User: How can a minibinder cover an exposed sheet where oily and aromatic side chains lie among charged ones? The target is the bacterial small ribosomal subunit protein bS6.

Target: MGSYEGMFILSGELEGEFLEKEVDYIKNEIVKQLGEISEAKLLGKRRLAYPIKKMQQGIYLLINFISKPDVVEVILKRVRLNQALLRALIFRKEKNSTNEIRD

Starting binder: DDNEILKWKDKFDFDEKKGILTIIFKSKKRELKIKLKGISPKAKKHIDEFRNKIKSKGGKFSLTELKIAAFQFAVLLRDKGLPPGEDIVLTEN

Co-folded model of the target and the binder:
């Protein structure tokens, strides 16, 4: 099991129930692969570093989750089939040892 | 409203042999290491541009800003046909 942080850029044209539906789609793809979501956070509409599909803005979504390493690529492939998703990457998170456990 | 500010440690280490880019940021709370693997030597121009962007902000980022910046850089490389490896790692101390 590993700890991951996915960042997803959704179409800046999404709002209301349509935005919620696309967010739920991404969450469901993680859950389908037995991923456990610890936090999902909309960072809001933000300017893109460069235009994507002629859009100057996108909606940034950050999801922290725990899963097996081998399903991370499957999750990415599945969510990237979504036409409302502009870009997606998943970062692996690591924490160095601390003295707290050995006190 | 995350008020944590991470400062660049003036280390922007690209190991061309291994294709590993390492960037280190530190706050009062943590040290955050961003490691991107599988980076082509052909990405050197984009790596230098990213370094300049970090310098132009005075090397100071909120945690959210830093994650977005790292994400945007990795996306840029992929869009240029120069993807980082699948193993993009954030390490905390």

Advisor: It has to bury the oily surface while leaving nearby charges with partners or water. Here the binder's second helix lies across target Met7, Tyr60, Leu89 and Phe91, and its fourth strand pairs with the target backbone at Arg92 and Glu94. All structures and binding outcomes here are computed, not measured. Each variant is compared with its parent, the best design so far.

User: What do K67H and E92Y do?

Advisor: Predicted binding is far weaker. On the binder's helix, His67 hydrogen-bonds to target Glu5 but loses lysine's salt bridge. On its strand, Tyr92 keeps the backbone pairing and adds contacts, so the lost charge pair is the likelier cost.

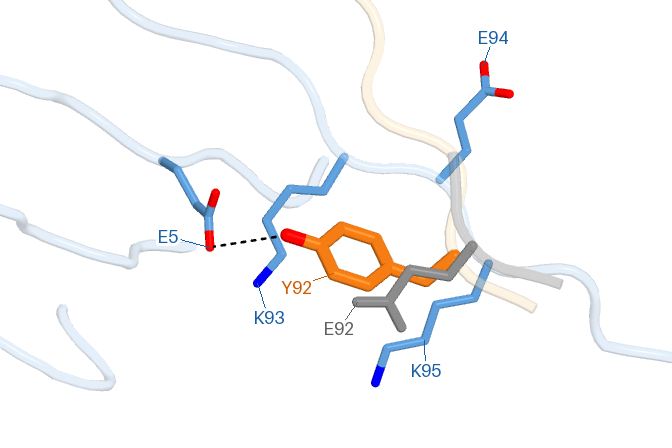
E92Y, with the old side chain gray, the new one orange, and target Glu5, Lys93 and Glu94 blue. Dashes in these pictures mark polar contacts in a single prediction; the text goes by what most predictions agree on, which may be fewer bonds.

User: And I68K, L90Y and N93D?

Advisor: This variant ranks far worse. In the parent, Ile68 rests against target Met7, Arg46 and Tyr60, Leu90 meets target Phe91, and terminal Asn93 hardly participates. No reliable pose emerges, so the cause is uncertain, though burying lysine could be costly.

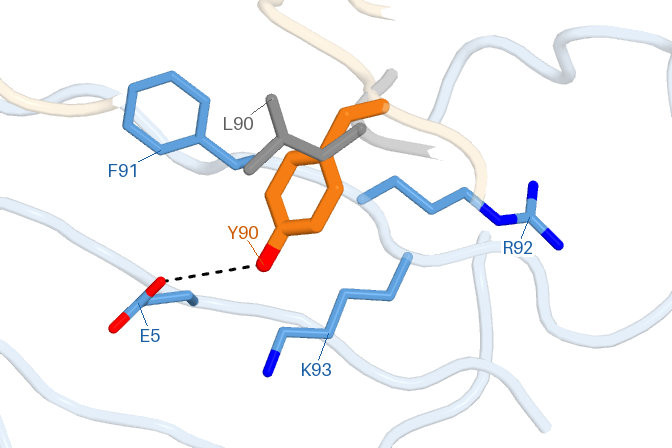
L90Y beside target Glu5, Phe91 and Arg92.

User: What about F71M with L90M?

Advisor: They are predicted to diminish binding greatly. Binder Phe71 spans a patch including target Met7, Ile9, Tyr60 and Leu89, whereas methionine reaches only Met7 and Phe91. The binder also shifts and loses backbone pairing at position 90, so either mutation could be responsible.

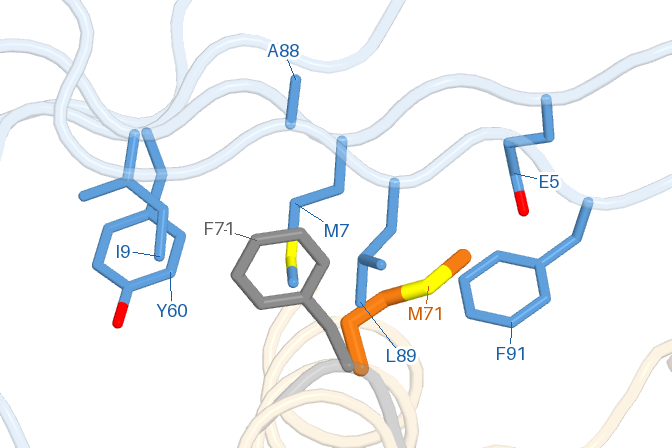
F71M among target Met7, Ile9, Tyr60 and Phe91.

User: How do I68E and E86T fare?

Advisor: They score far below the parent. Binder Glu68 forms a salt bridge with target Arg46 but gives up isoleucine's packing, while loop residue Thr86 removes a repulsion with target Glu73. Better charge matching apparently cannot replace the nonpolar contact.

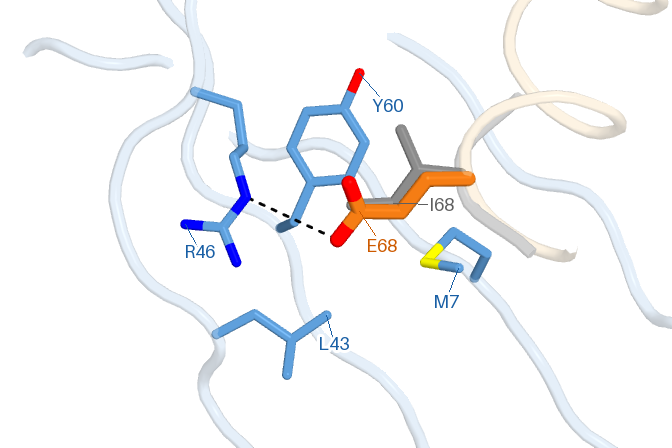
I68E near target Met7, Arg46 and Tyr60.

User: What happens with V75M, I88V and V89T?

Advisor: Predicted binding is stronger, making this the new parent. Binder Val75 touches target Arg87 and Leu89; the longer methionine keeps Arg87 and reaches Ile9, Tyr50 and Ile52, plausibly filling a hydrophobic recess. On the binder's strand, Val88 preserves the pairing and Thr89 meets the target's tail. The pose also shifts, so credit is uncertain.

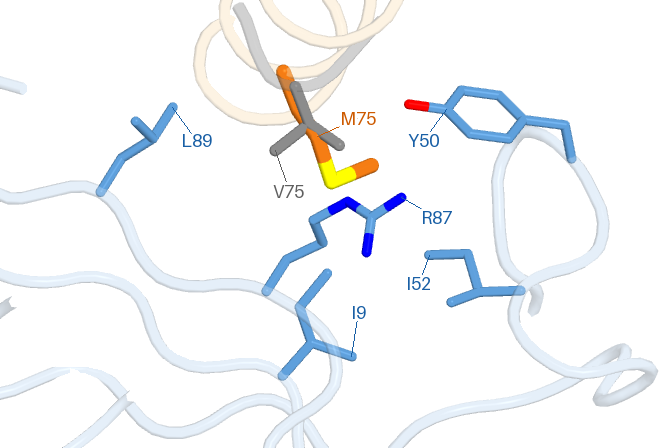
V75M with target Ile9, Tyr50, Ile52 and Arg87.

User: And D2N with D79G?

Advisor: The predicted effect is negative. Binder Asp2, in a loop, loses its salt bridge to target Lys41. Binder Asp79 loses its links to target Tyr50 and Arg87, and glycine may also loosen the helix.

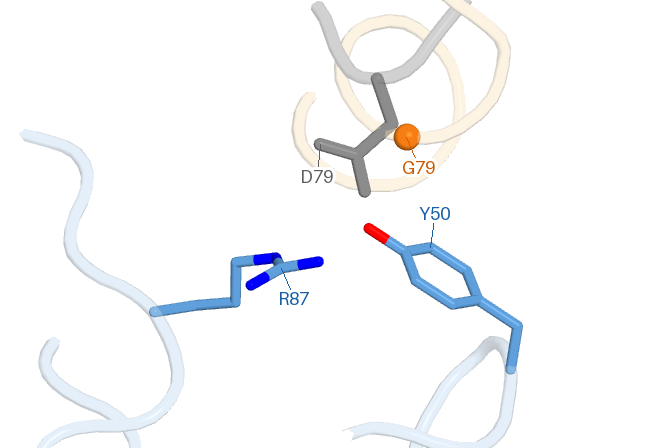
D79G beside target Tyr50 and Arg87.

User: What of D2G, K35E and K67R?

Advisor: The variant ranks worse. Binder Arg67 still pairs with target Glu5, but Gly2 drops the bridge to target Lys41, and Glu35, on the third strand, leaves target Thr98. The pose shifts too, taking binder Met75 off target Tyr50.

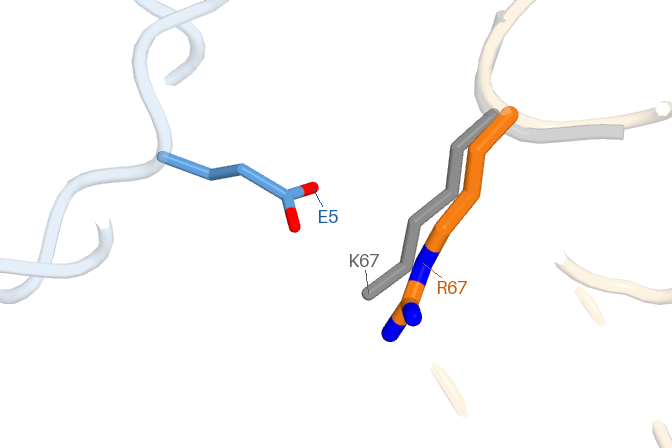
K67R next to target Glu5.

User: How about I68Q, D79G and L90F?

Advisor: Predicted binding is much weaker, with no dependable placement of the binder. The parent's Ile68 packing and Asp79 polar links are plausible losses, while its Leu90 only grazes the target.

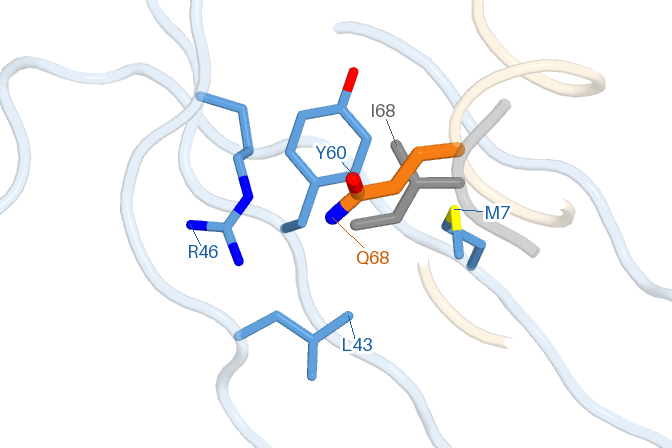
I68Q with target Leu43, Arg46 and Tyr60.

User: What comes of L76A and D87E?

Advisor: They score far below the parent. Binder Ala76 makes a backbone hydrogen bond to target Tyr50 but lacks leucine's packing there. On the binder's strand, Glu87 trades contact with target Glu100 for a position near target Glu94, where like charges may repel.

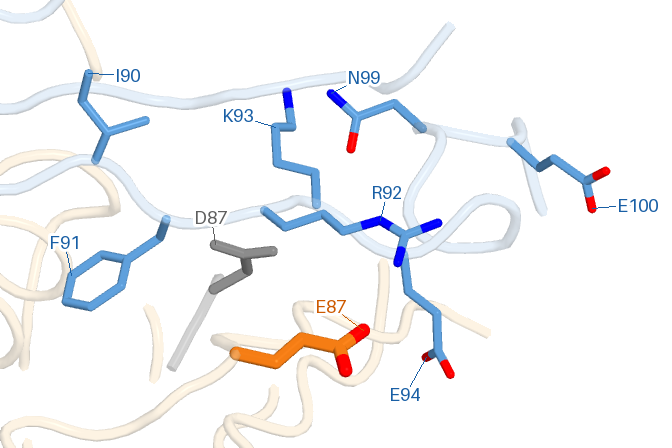
D87E near target Arg92, Glu94 and Glu100.

User: And K67R, P84A and E86D?

Advisor: The predicted effect is strongly negative. Binder Arg67 keeps the bridge to target Glu5 but approaches the target's positive Lys93. Both loop positions make little contact before or after, so the contacts hardly explain so large a drop.

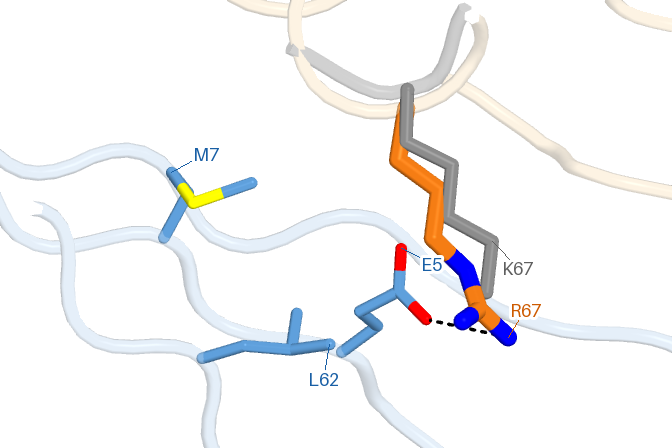
K67R with target Glu5, Met7 and Leu62.

User: What do K67F and D79R do?

Advisor: They rank far worse, and no trustworthy pose results. Both remove charges that complement target Glu5 and Arg87, and the new arginine might repel the latter.

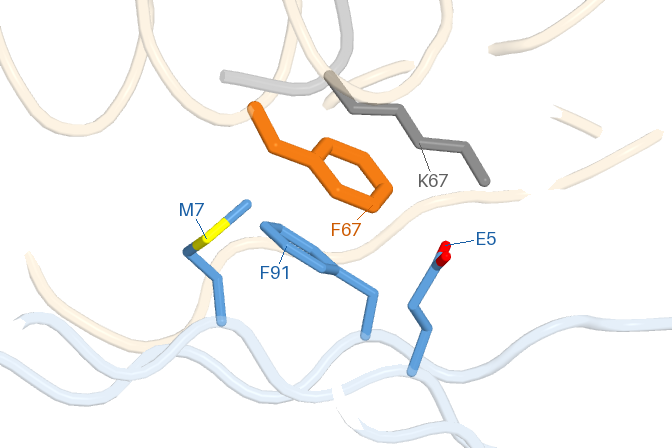
K67F near target Glu5, Met7 and Phe91.

User: What about E31T with Q72E?

Advisor: These are predicted to boost binding, and both carry forward. Binder Glu72 keeps glutamine's hydrogen bond to target Tyr60, and its charge may suit a region bordered by target arginines. Binder position 31, on the third strand, has no lasting contact either way, though an indirect contribution remains possible.

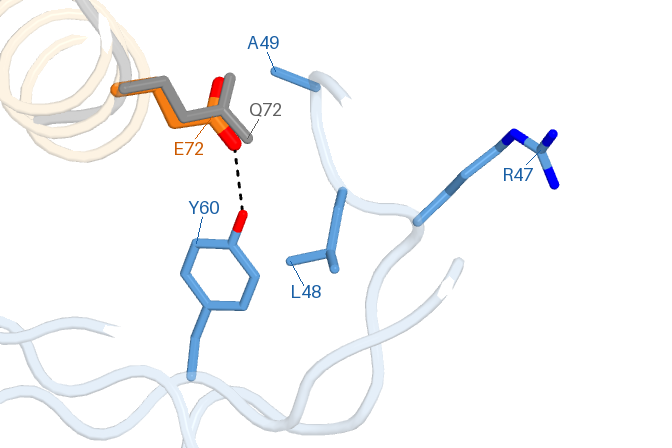
Q72E beside target Arg47, Ala49 and Tyr60.

User: And G19K with P83L?

Advisor: This variant scores above the parent and replaces it. Neither position, on the second strand and in a loop respectively, holds a target contact before or after. Binder Thr89 gains a hydrogen bond to target Arg92, but the contacts offer no clear explanation.

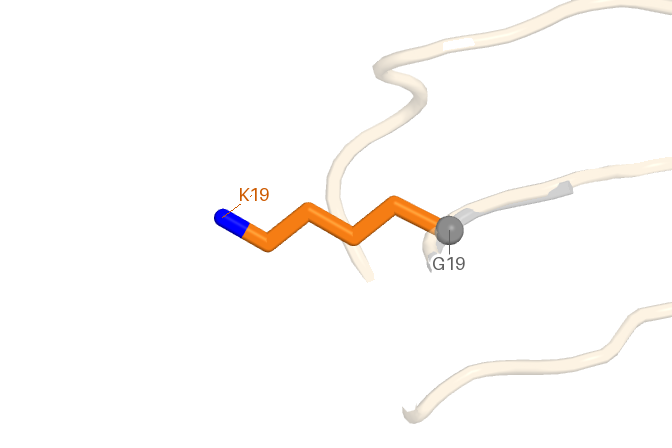
G19K, with no target residue close enough to draw.

User: How do A70K and D79S fare?

Advisor: Predicted binding is far weaker. Binder Lys70 leans on target Phe91, which alanine only brushes, but Ser79 loses the links to target Tyr50 and Arg87. The pose shifts, perhaps through crowding by lysine or loss of that polar anchor.

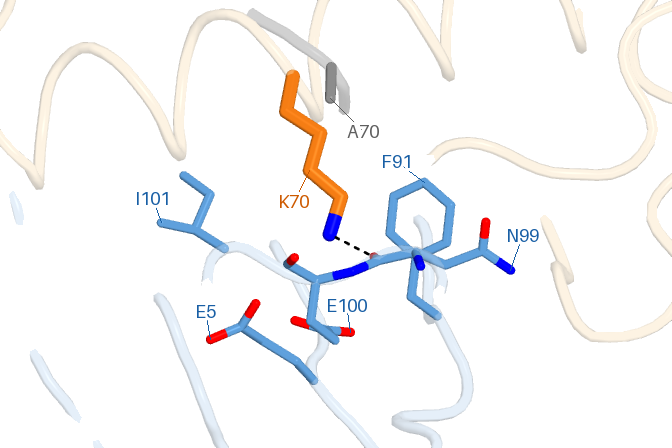
A70K near target Glu5 and Phe91.

User: What happens with A74P and L90F?

Advisor: They are predicted to diminish binding sharply. Binder position 74 moves from target Phe91 to Leu89 as the pose shifts, and proline probably distorts the helix. Binder Phe90 still touches target Phe91 but loses the backbone pairing.

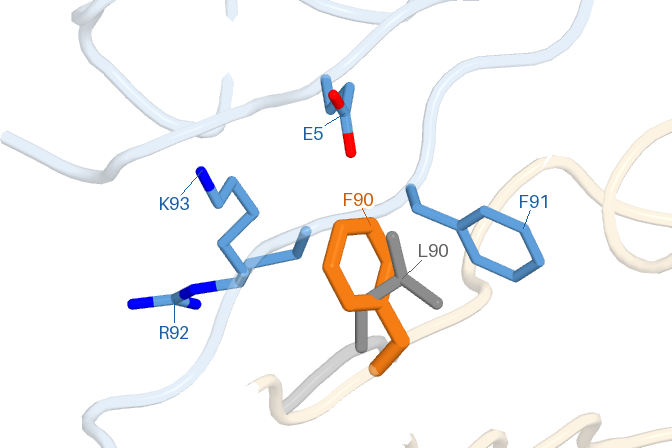
L90F beside target Glu5, Phe91 and Arg92.

User: And D2M with E72R?

Advisor: The variant ranks far worse. Binder Met2 cannot form the salt bridge to target Lys41. Binder Arg72 hydrogen-bonds to target Tyr60 and the Arg47 backbone, yet its charge may be unwelcome in that basic region.

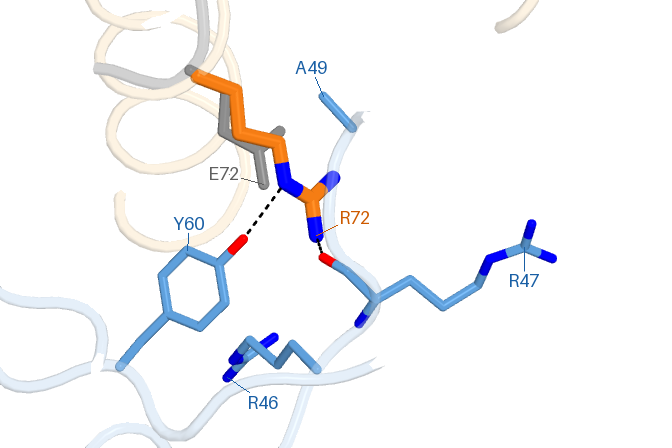
E72R among target Arg46, Arg47 and Tyr60.

User: What of K35R and E72Q?

Advisor: The predicted effect is negative, although binder Arg35 gains a salt bridge to target Glu94. Binder Gln72 retains the hydrogen bond to target Tyr60 but loses packing there and on Ala49, again suggesting that glutamate fits better.

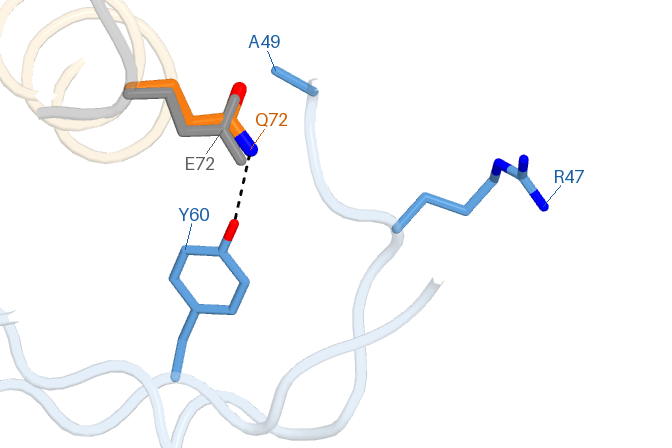
E72Q with target Arg47, Ala49 and Tyr60.

User: How about F71M and E72I?

Advisor: They score far below the parent. Binder Met71 loses the ring's contacts with target Gly6, Leu62 and Leu89, while Ile72 touches target Tyr60 without hydrogen-bonding. Being nonpolar seems insufficient, though neither mutation is isolated.

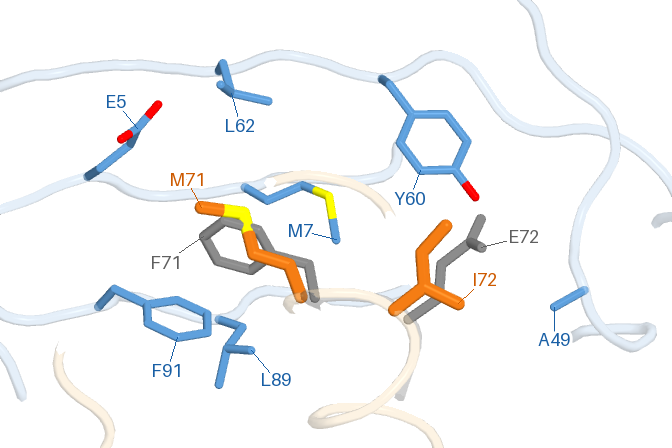
F71M and E72I near target Met7, Tyr60, Leu62 and Leu89.

User: What do L76Q and R78I do?

Advisor: Predicted binding is weaker. Binder Ile78 removes a positive charge near target Arg80 and Arg87 and settles against Leu89. However, binder Gln76 and Met75 lose packing on target Tyr50, and binder Glu86 loses its bridge to target Arg80, which may outweigh that relief.

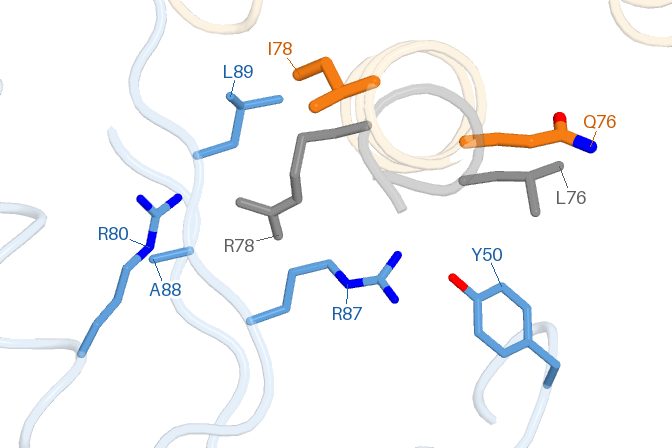
R78I and L76Q near target Tyr50, Arg80, Arg87 and Leu89.

User: Which design ranks best overall?

Advisor: The one carrying G19K, E31T, Q72E, V75M, P83L, I88V and V89T. It ranks far better than the start, with a confidently predicted interface.

Final binder: DDNEILKWKDKFDFDEKKKILTIIFKSKKRTLKIKLKGISPKAKKHIDEFRNKIKSKGGKFSLTELKIAAFEFAMLLRDKGLLPGEDVTLTEN

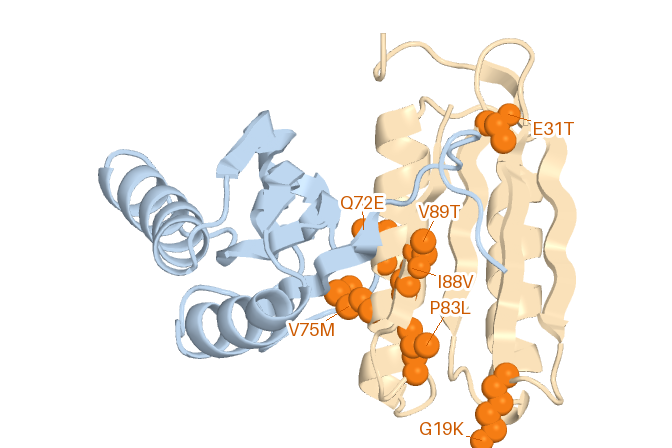
The final complex, with the target pale blue, the binder pale orange and changed side chains as orange spheres.

User: So what does this target want?

Advisor: The predictions favor a binder helix with a hydrophobic face: branched Ile68, aromatic Phe71 over the sheet, and long Met75 with Leu76 against target Tyr50. Around that face they favor complementary polar groups, with binder Lys67 meeting target Glu5, Glu72 meeting target Tyr60, Asp79 meeting target Tyr50 and Arg87, and Asp2 meeting target Lys41. Binder Val88 and Leu90 supply aliphatic packing on target Phe91 and backbone pairing along the sheet's edge.

Because the mutations come in groups, each preference is an inference. Still, the predictions argue against charged or polar replacements for binder Ile68 and Leu76, losing the ring at 71, aromatics at 90, proline within the helix, and removing or reversing the paired charges around the hydrophobic patch.